The surface that this binder came to cover lay near the C-terminal end of its target, 3-hydroxyanthranilate 3,4-dioxygenase. It took in a β-strand of mixed aromatic and charged residues, the neighboring loops, and a helix rich in alanine and basic side chains.

The target sequence: MERCVRVKSWVEENRASFQPPVCNKLMHQEQLKIMFVGGPNTRKDYHIEEGEEVFYQLEGDMVLRVLEQGEHRDVVIRQGEIFLLPARVPHSPQRFANTMGLVIERRRMETELDGLRYYVGDTEDVLFEKWFHCKDLGTQLAPIIQESSPTDKAAAKARDRM

The starting design, an 84-residue minibinder: GVNVEIVIFPKNGDFYAVARFDKDYDEGEVAEVIKLVSDELARQARRRYGDDAPLKIEYEFVDFDDELDEDDDDYSFILFRLTR

Here is the predicted structure of the unmutated complex.
């Protein structure tokens, strides 16, 4: 059994991890992934996952862009506020300098896929999306975003032939 | 379970997916890939078109593209087409 962690102390000891390019650090990562996230980091990609996700802002505010009922919507999560994101809602976190958030999500089941999706502007039209088995999003996300995998090449060939 | 990567894209009113998986997968593993991808496409289509929309999912192996790309030697690919 791990001992209690004083969050303020832990964040200060690890402050460098919460700056670009990394911006995050896991405190716990077994069945529950308990992660602290700094900034700045603004993104255009949307993430989709089977599990629910908890957002809580310890320092400063964030904006979580979501696509809900066919409309893009901004969820402003202010310091001291908590938000429960429902399963499979496409979301894109916008994080700012000198902020600190807590994110809680669960470990994926073997059959579950995470999605990374890009939309055409502020529309609900999908430009493209990728689905993958997520074991460690922090290390997997950058290669997936770079769009240079064999799967991307195959998709480009299929698209061109049609 | 299986390890798969999927790219989904729209074209001409239809949805397509390309799935990548280990070329050494046996028949059972390939069947599991096909089921996993088909279920995901169906879920995506129902979220966009509604629960009652008729859906047809077809797939084919795309082997000759692998012969042209050196990076693709370790993988097999299946092209899925979802139509309304």
């Amino acid at each position: 059994m791990e001992r209690c962690v004083r969050v303020k102390s832990w964040v200060e000891e690890n402050r460098a991890s919460f700056q670009p390019p990394v911006c995050n650090k896991l405190m716990h990562q077994e069945q529950l992934k308990i992660m602290f996230v700094g900034g700045p980091n603004t993104r255009k990609d949307y993430h989709i996952e089977e599990g629910e996700e908890v957002f809580y802002q310890l320092e400063g505010d964030m904006v979580l862009r979501v696509l809900e009922q066919g409309e893009h919507r901004d969820v402003v999560i202010r310091q001291g506020e908590i938000f429960l994101l429902p399963a499979r809602v496409p979301h894109s976190p916008q994080r700012f300098a000198n902020t600190m958030g807590l994110v809680i999500e669960r470990r994926r089941m073997e059959t579950e896929l995470d999605g990374l999706r890009y939309y055409v502007g502020d529309t609900e039209d999908v430009l493209f999306e990728k689905w993958f088995h997520c074991k460690d999003l922090g290390t997997q996300l950058a290669p997936i975003i770079q769009e240079s995998s064999p799967t991307d090449k195959a998709a480009a060939k299929a698209r061109d032939r049609m | 379970g299986v390890n798969v990567e999927i790219v989904i894209f729209p074209k001409n009113g239809d949805f397509y997916a390309v799935a990548r998986f280990d070329k050494d997968y046996d028949e059972g593993e390939v069947a599991e890939v096909i089921k996993l991808v088909s279920d995901e496409l169906a879920r995506q289509a129902r979220r966009r078109y509604g629960d009652d929309a008729p859906l047809k999912i077809e797939y084919e192996f795309v082997d000759f593209d692998d012969e042209l790309d050196e990076d693709d030697d370790d993988y097999s690919f299946i092209l899925f087409r979802l139509t309304r």

Every structure and every shift in binding described here was predicted by computation, and none was measured. In each round, a script applied one or more changes to the running best.

## Round 1: position 40

The binder change E40→Y came out far ahead of the starting design in the prediction. The starting binder could not be placed reliably on the target. Now Y40, in its first helix, rested against target L113 and W131 and hydrogen-bonded to target E50 and the backbone of L113. An aromatic ring probably suited this hydrophobic patch much better than a carboxylate, which is costly to remove from water. This design became the running best.

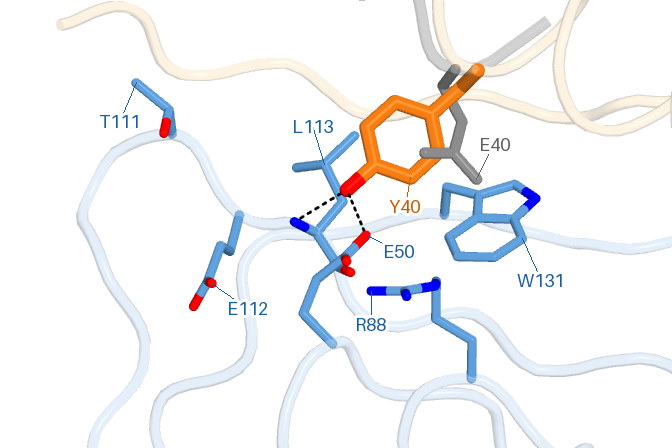
Binder change E40→Y, with the old side chain in gray, the new one in orange, and target residues including E50, L113 and W131 in blue. Only one of the repeated predictions is pictured each time, with dashes for its possible hydrogen bonds; a bond that most other predictions lack is treated as absent in the text.

## Round 2: positions 5 and 63

Together, E5→D and D63→N were strongly disfavored by the calculation. On the binder's first strand, E5 had formed a salt bridge with target K130 and hydrogen bonds with S149 and T151. Aspartate kept only a contact with T151, suggesting that the same charge on a shorter arm could not reach. Binder loop residue 63 just grazed target R161 in either form. Neither change was kept.

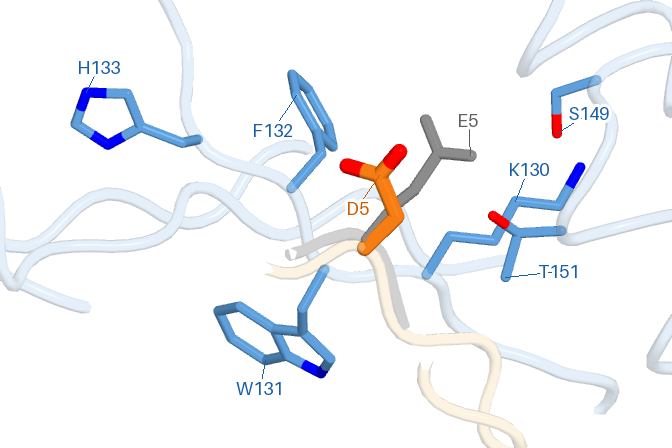
Binder change E5→D beside target K130, S149 and T151.

## Round 3: positions 9, 11 and 20

Predicted affinity was far lower with F9→V, K11→T and R20→N, and the set was discarded. All three strand residues had engaged the target's helix or its end: binder F9 lay against A155, R159 and M162, binder K11 hydrogen-bonded to the backbone of R159 and M162, and binder R20 touched T151. Smaller side chains may have left that surface uncovered, but there was no dependable complex to inspect.

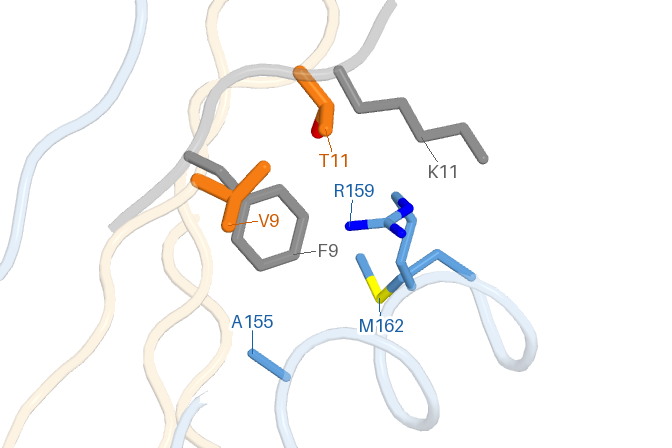
Binder changes F9→V and K11→T with target A155, R159 and M162.

## Round 4: positions 5 and 44

E5→D returned with Q44→V, and the pair came out behind in the prediction. Aspartate again gave up the salt bridge to target K130. In the binder's first helix, Q44 had hydrogen-bonded to target R117 and E129, whereas valine, lacking a polar group, could only lean on E129. New contacts along the target's helix apparently did not make up the difference, and the running best stood.

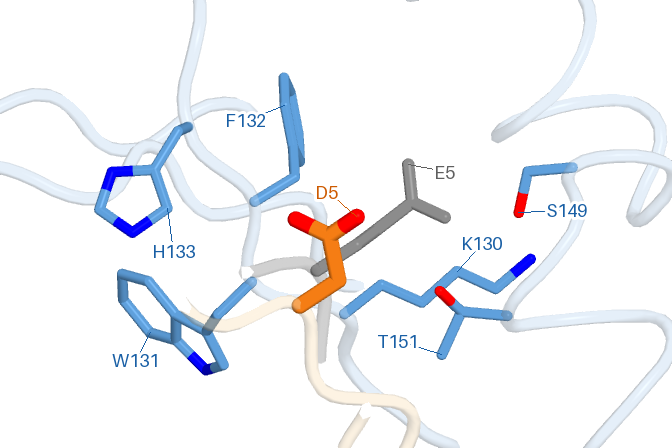
Binder change E5→D among target K130, F132 and T151.

## Round 5: positions 44 and 77

Q44→Y with F77→Y was predicted to destabilize the complex greatly and was dropped. Binder Y44 still hydrogen-bonded to target E129 but no longer to R117. On the binder's fourth strand, Y77 kept the phenylalanine's contact with target A154 and lost P150. Binder E5 also parted from target K130 and S149, so the added bulk may have shifted the wider interface.

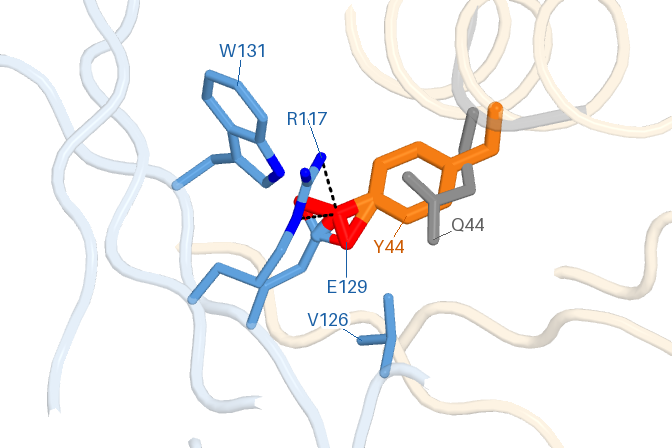
Binder change Q44→Y near target R117, E129 and W131.

## Round 6: positions 36, 47 and 77

The calculation heavily disfavored L36→A, R47→E and F77→I, leaving the running best in place. Binder R47 had sat near the like charge of target R117, so reversing it might have seemed helpful. But the other changes shrank binder L36, which touched target L113, and removed the ring lying on target P150 and A154. With no credible placement for the new binder, these effects could not be separated.

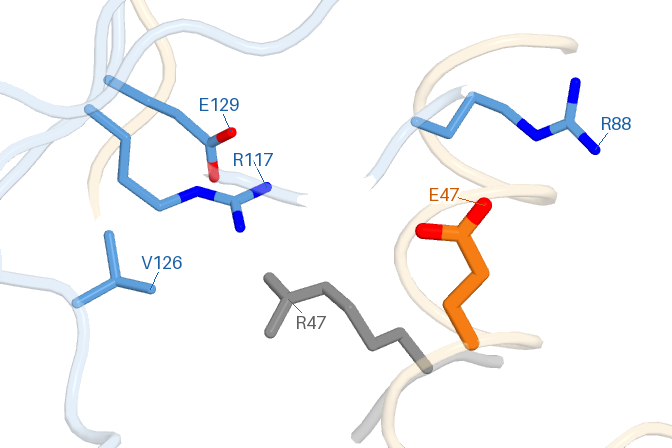
Binder change R47→E with target R88, R117 and E129.

## Round 7: positions 3, 48 and 71

N3→Q, R48→K and D71→E came out ahead in the prediction, and all three were carried forward. Binder loop residue 3 lay against target H133 before and after. Binder K48 only brushed target D125, where arginine had made a salt bridge, and binder residue 71 had no lasting partner on the target. The contacts did not explain the gain.

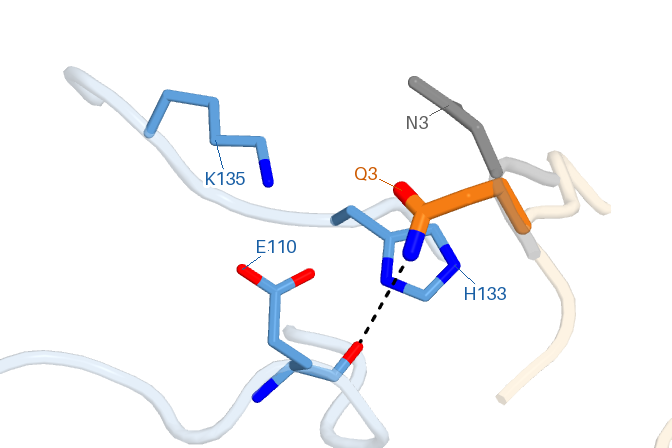
Binder change N3→Q beside target E110, H133 and K135.

## Round 8: positions 6 and 16

With I6→V and Y16→M, predicted affinity was much lower, and both were rejected. Binder I6 had paired backbone to backbone with target W131, as neighboring strands do in a sheet, while its side chain nestled against L113 and W131. Binder Y16, on the second strand, had covered target M162. The variant had no well-defined binding position, perhaps because hydrophobic contact was trimmed at both sites.

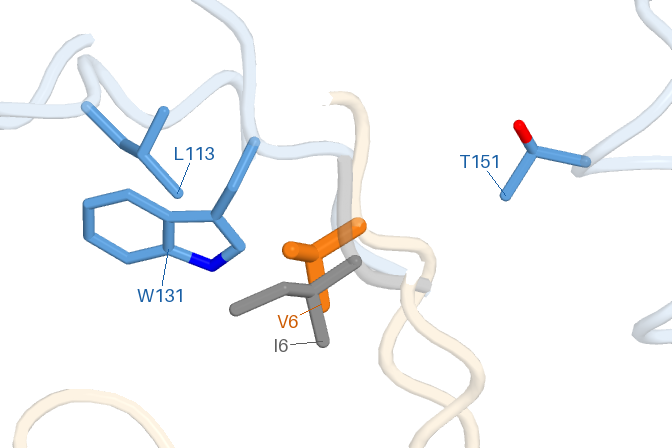
Binder change I6→V with target L113, W131 and T151.

## Round 9: positions 10 and 36

P10→R and L36→I fell far behind in the prediction and were not kept. Binder P10, on the first strand, had skimmed target V126 and L127, and arginine found no steady partner. In the first helix, isoleucine scarcely reached target L113, which leucine had pressed against. Branching closer to the backbone may have fitted less well, though either change could have been responsible.

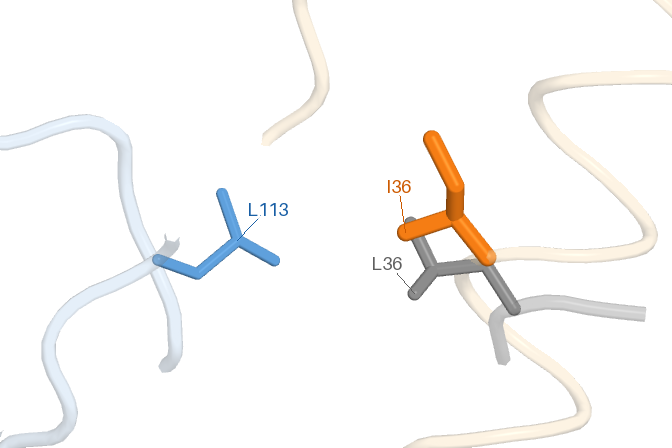
Binder change L36→I next to target L113.

## Round 10: position 36

On its own, L36→R was strongly disfavored by the calculation, so leucine stayed. The arginine left target L113 for T111, touching it and hydrogen-bonding to its backbone, while binder E67 and L68 lost contacts with the target's helix. A new hydrogen bond was apparently a poor trade for a nonpolar side chain against L113.

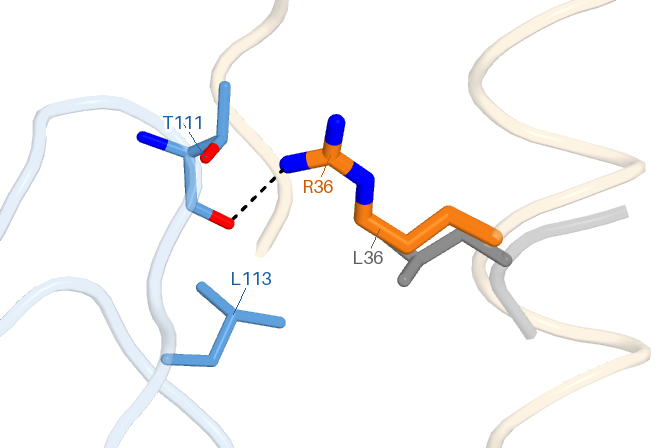
Binder change L36→R with target T111 and L113.

## Round 11: positions 8, 47 and 77

The combination of I8→R, R47→W and F77→N was predicted to destabilize the complex severely and was set aside. Binder I8 had paired with the backbone of target E129 and lain against W131, binder R47 had been near target R117, and binder F77 had touched target A154. No reliable arrangement emerged afterward. Putting charged or polar groups in place of hydrophobic ones was a plausible cause.

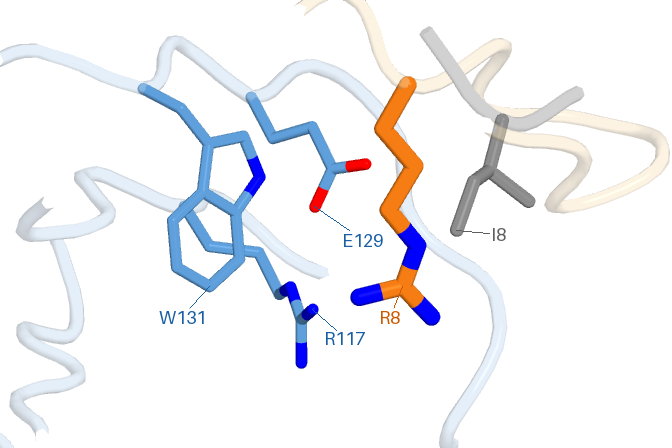
Binder change I8→R near target R117, E129 and W131.

## Round 12: positions 5 and 40

Pairing E5→D with Y40→I gave lower predicted affinity, and the running best held. Aspartate lost the salt bridge to target K130 and the hydrogen bond to T151. Binder I40 still touched target W131 but no longer L113, suggesting that it could not span the patch as the tyrosine ring had.

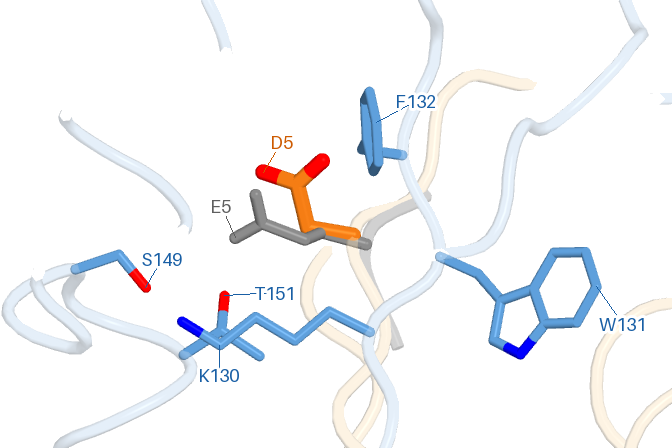
Binder change E5→D with target K130, S149 and T151.

## Round 13: positions 5, 6 and 77

E5→L, I6→V and F77→M came out far behind in the prediction, and none was retained. Leucine could not supply binder E5's polar bonds to target K130 and T151, valine shortened the side chain facing target L113 and W131, and methionine replaced the ring on target A154. Any of these might have mattered, as the binder could no longer be positioned with confidence.

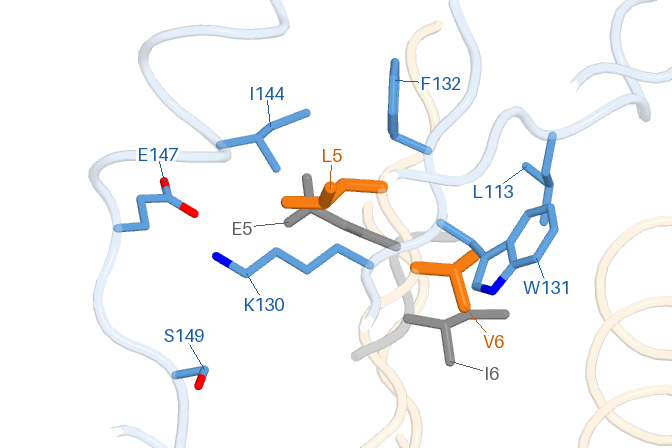
Binder changes E5→L and I6→V among target L113, K130 and W131.

## Round 14: positions 42, 43 and 49

The calculation favored A42→S, R43→E and Y49→W, which joined the running best. All lay in the binder's first helix. Only R43 had even grazed the target, at W131, and none of the replacements made a lasting contact. Elsewhere, binder E67 switched its salt bridge from target R161 to K157. The contacts offered no clear reason for the improvement.

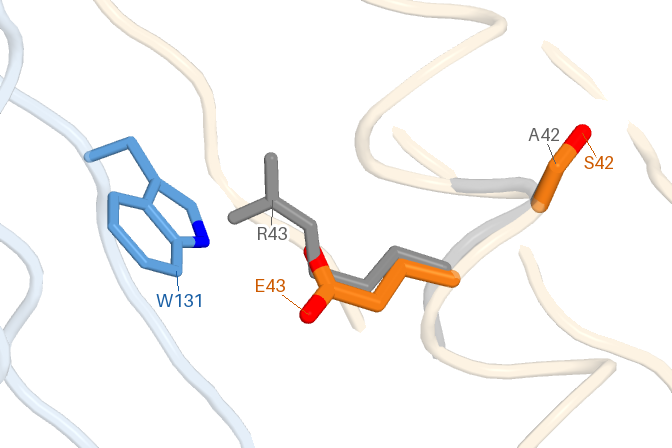
Binder changes R43→E and A42→S with target W131.

## Round 15: positions 3, 10 and 77

Predicted affinity dropped sharply with Q3→N, P10→R and F77→Y, so the running best was unchanged. Binder N3 drew back from target H133, and binder R10 had only a glancing contact with target V126. Tyrosine at 77 again lost target P150. Binder Y40 also moved off target L113 toward R117 and E129, possibly weakening the hydrophobic contact there.

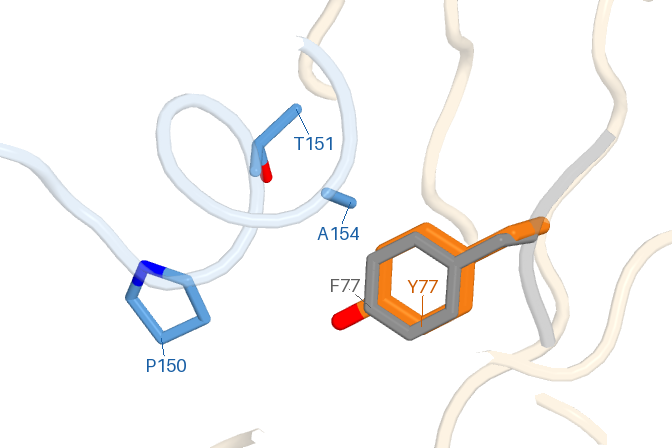
Binder change F77→Y beside target P150, T151 and A154.

## Round 16: positions 35 and 44

K35→D and Q44→S were predicted to stabilize the complex, and both were adopted. Binder residue 35, in the first helix, had no steady contact either way. Serine kept glutamine's hydrogen bond to target E129 with less bulk, which may have suited a site where designs with valine or tyrosine had fared poorly. Binder R20 gained target P150, while binder E5 lost its salt bridge to target K130, so that bridge was evidently dispensable here.

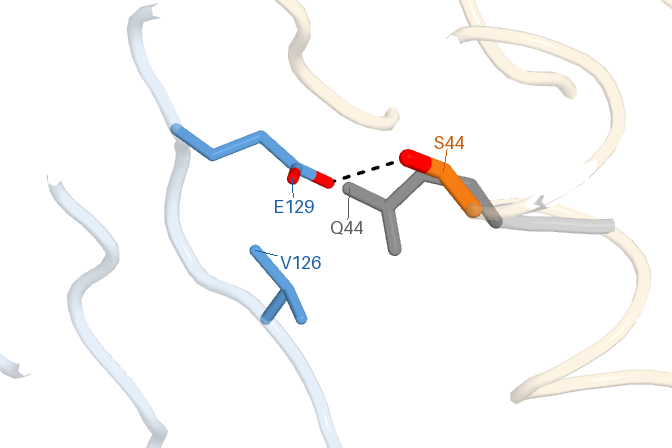
Binder change Q44→S with target V126 and E129.

## Round 17: positions 8, 47 and 72

I8→M, R47→W and D72→V were disfavored by a wide margin in the calculation and were discarded. Binder M8 preserved the backbone pairing with target E129, and V72, in the binder's second helix, still touched target P150. The clearest loss was binder R47's salt bridge to E129, as tryptophan settled against target P90 instead. That bridge may have outweighed the repulsion from target R117.

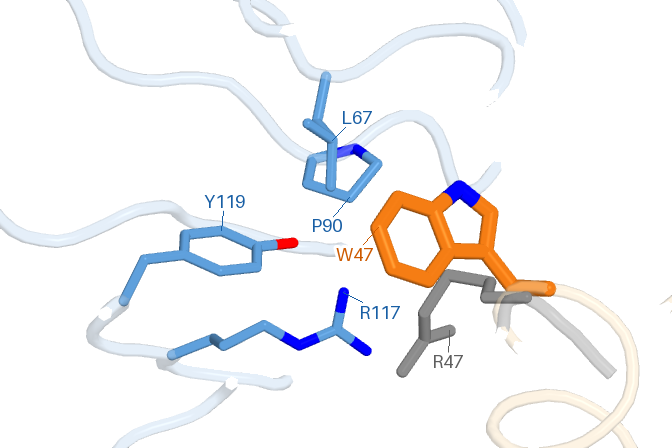
Binder change R47→W, with the old binder laid onto the new pose, near target P90, R117 and Y119.

## Round 18: positions 10, 12 and 77

The prediction put P10→R, N12→D and F77→Y behind the running best, and they were not kept. Binder R10 gained a hydrogen bond from its backbone to target R159, but neighboring K11 lost its own bond to that residue. Binder loop residue 12 still had no steady contact. Binder Y77 stayed on target A154, while binder D72 lost target P150. No single culprit stood out.

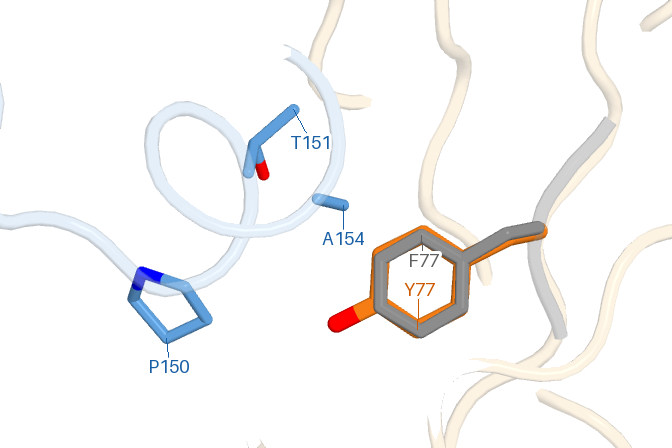
Binder change F77→Y with target P150, T151 and A154.

## The resulting design

The best design overall came from round 16 and was far ahead of the start in the prediction. It carried N3→Q, K35→D, E40→Y, A42→S, R43→E, Q44→S, R48→K, Y49→W and D71→E.

Its sequence: GVQVEIVIFPKNGDFYAVARFDKDYDEGEVAEVIDLVSDYLSESARRKWGDDAPLKIEYEFVDFDDELDEEDDDYSFILFRLTR

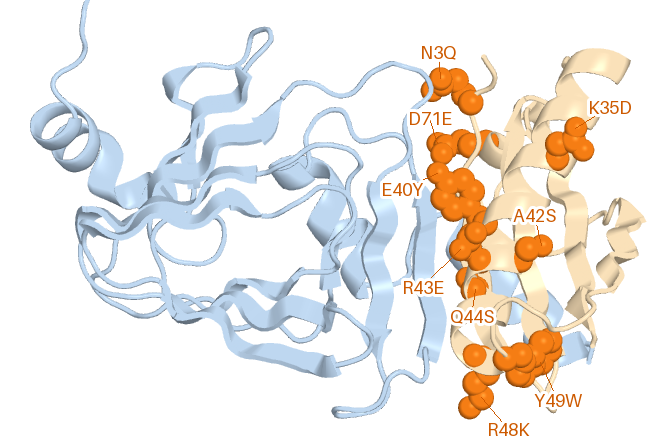
The whole final complex, with the target in pale blue, the binder in pale orange, and side chains that differ from the start as orange spheres.

The predictions favored a binder that paired a strand with the target's strand and covered the hydrophobic patch alongside. Binder I6 and I8 supplied the pairing, with target W131 and E129. An aromatic Y40 spanning target L113 and W131 was the only gain traced to a single change, and leucine was preferred at nearby binder position 36.

Against the target's helix and its end, the favored design used nonpolar and aromatic side chains: binder F9 on A155 and M162, Y16 on M162, and F64 and F77 on A154. Polar contacts surrounded these, with binder E5 long enough to hydrogen-bond to target T151, binder K11 reaching the backbone of target R159, and the binder's small S44 and positive R47 both meeting target E129.

The predictions argued most directly against arginine at binder position 36. They also disfavored every design that replaced binder E5, I6, I8, R47 or F77, or put arginine at position 10, even when the substitution looked conservative. Those changes always came with others, so each is a warning whose individual cost remains uncertain.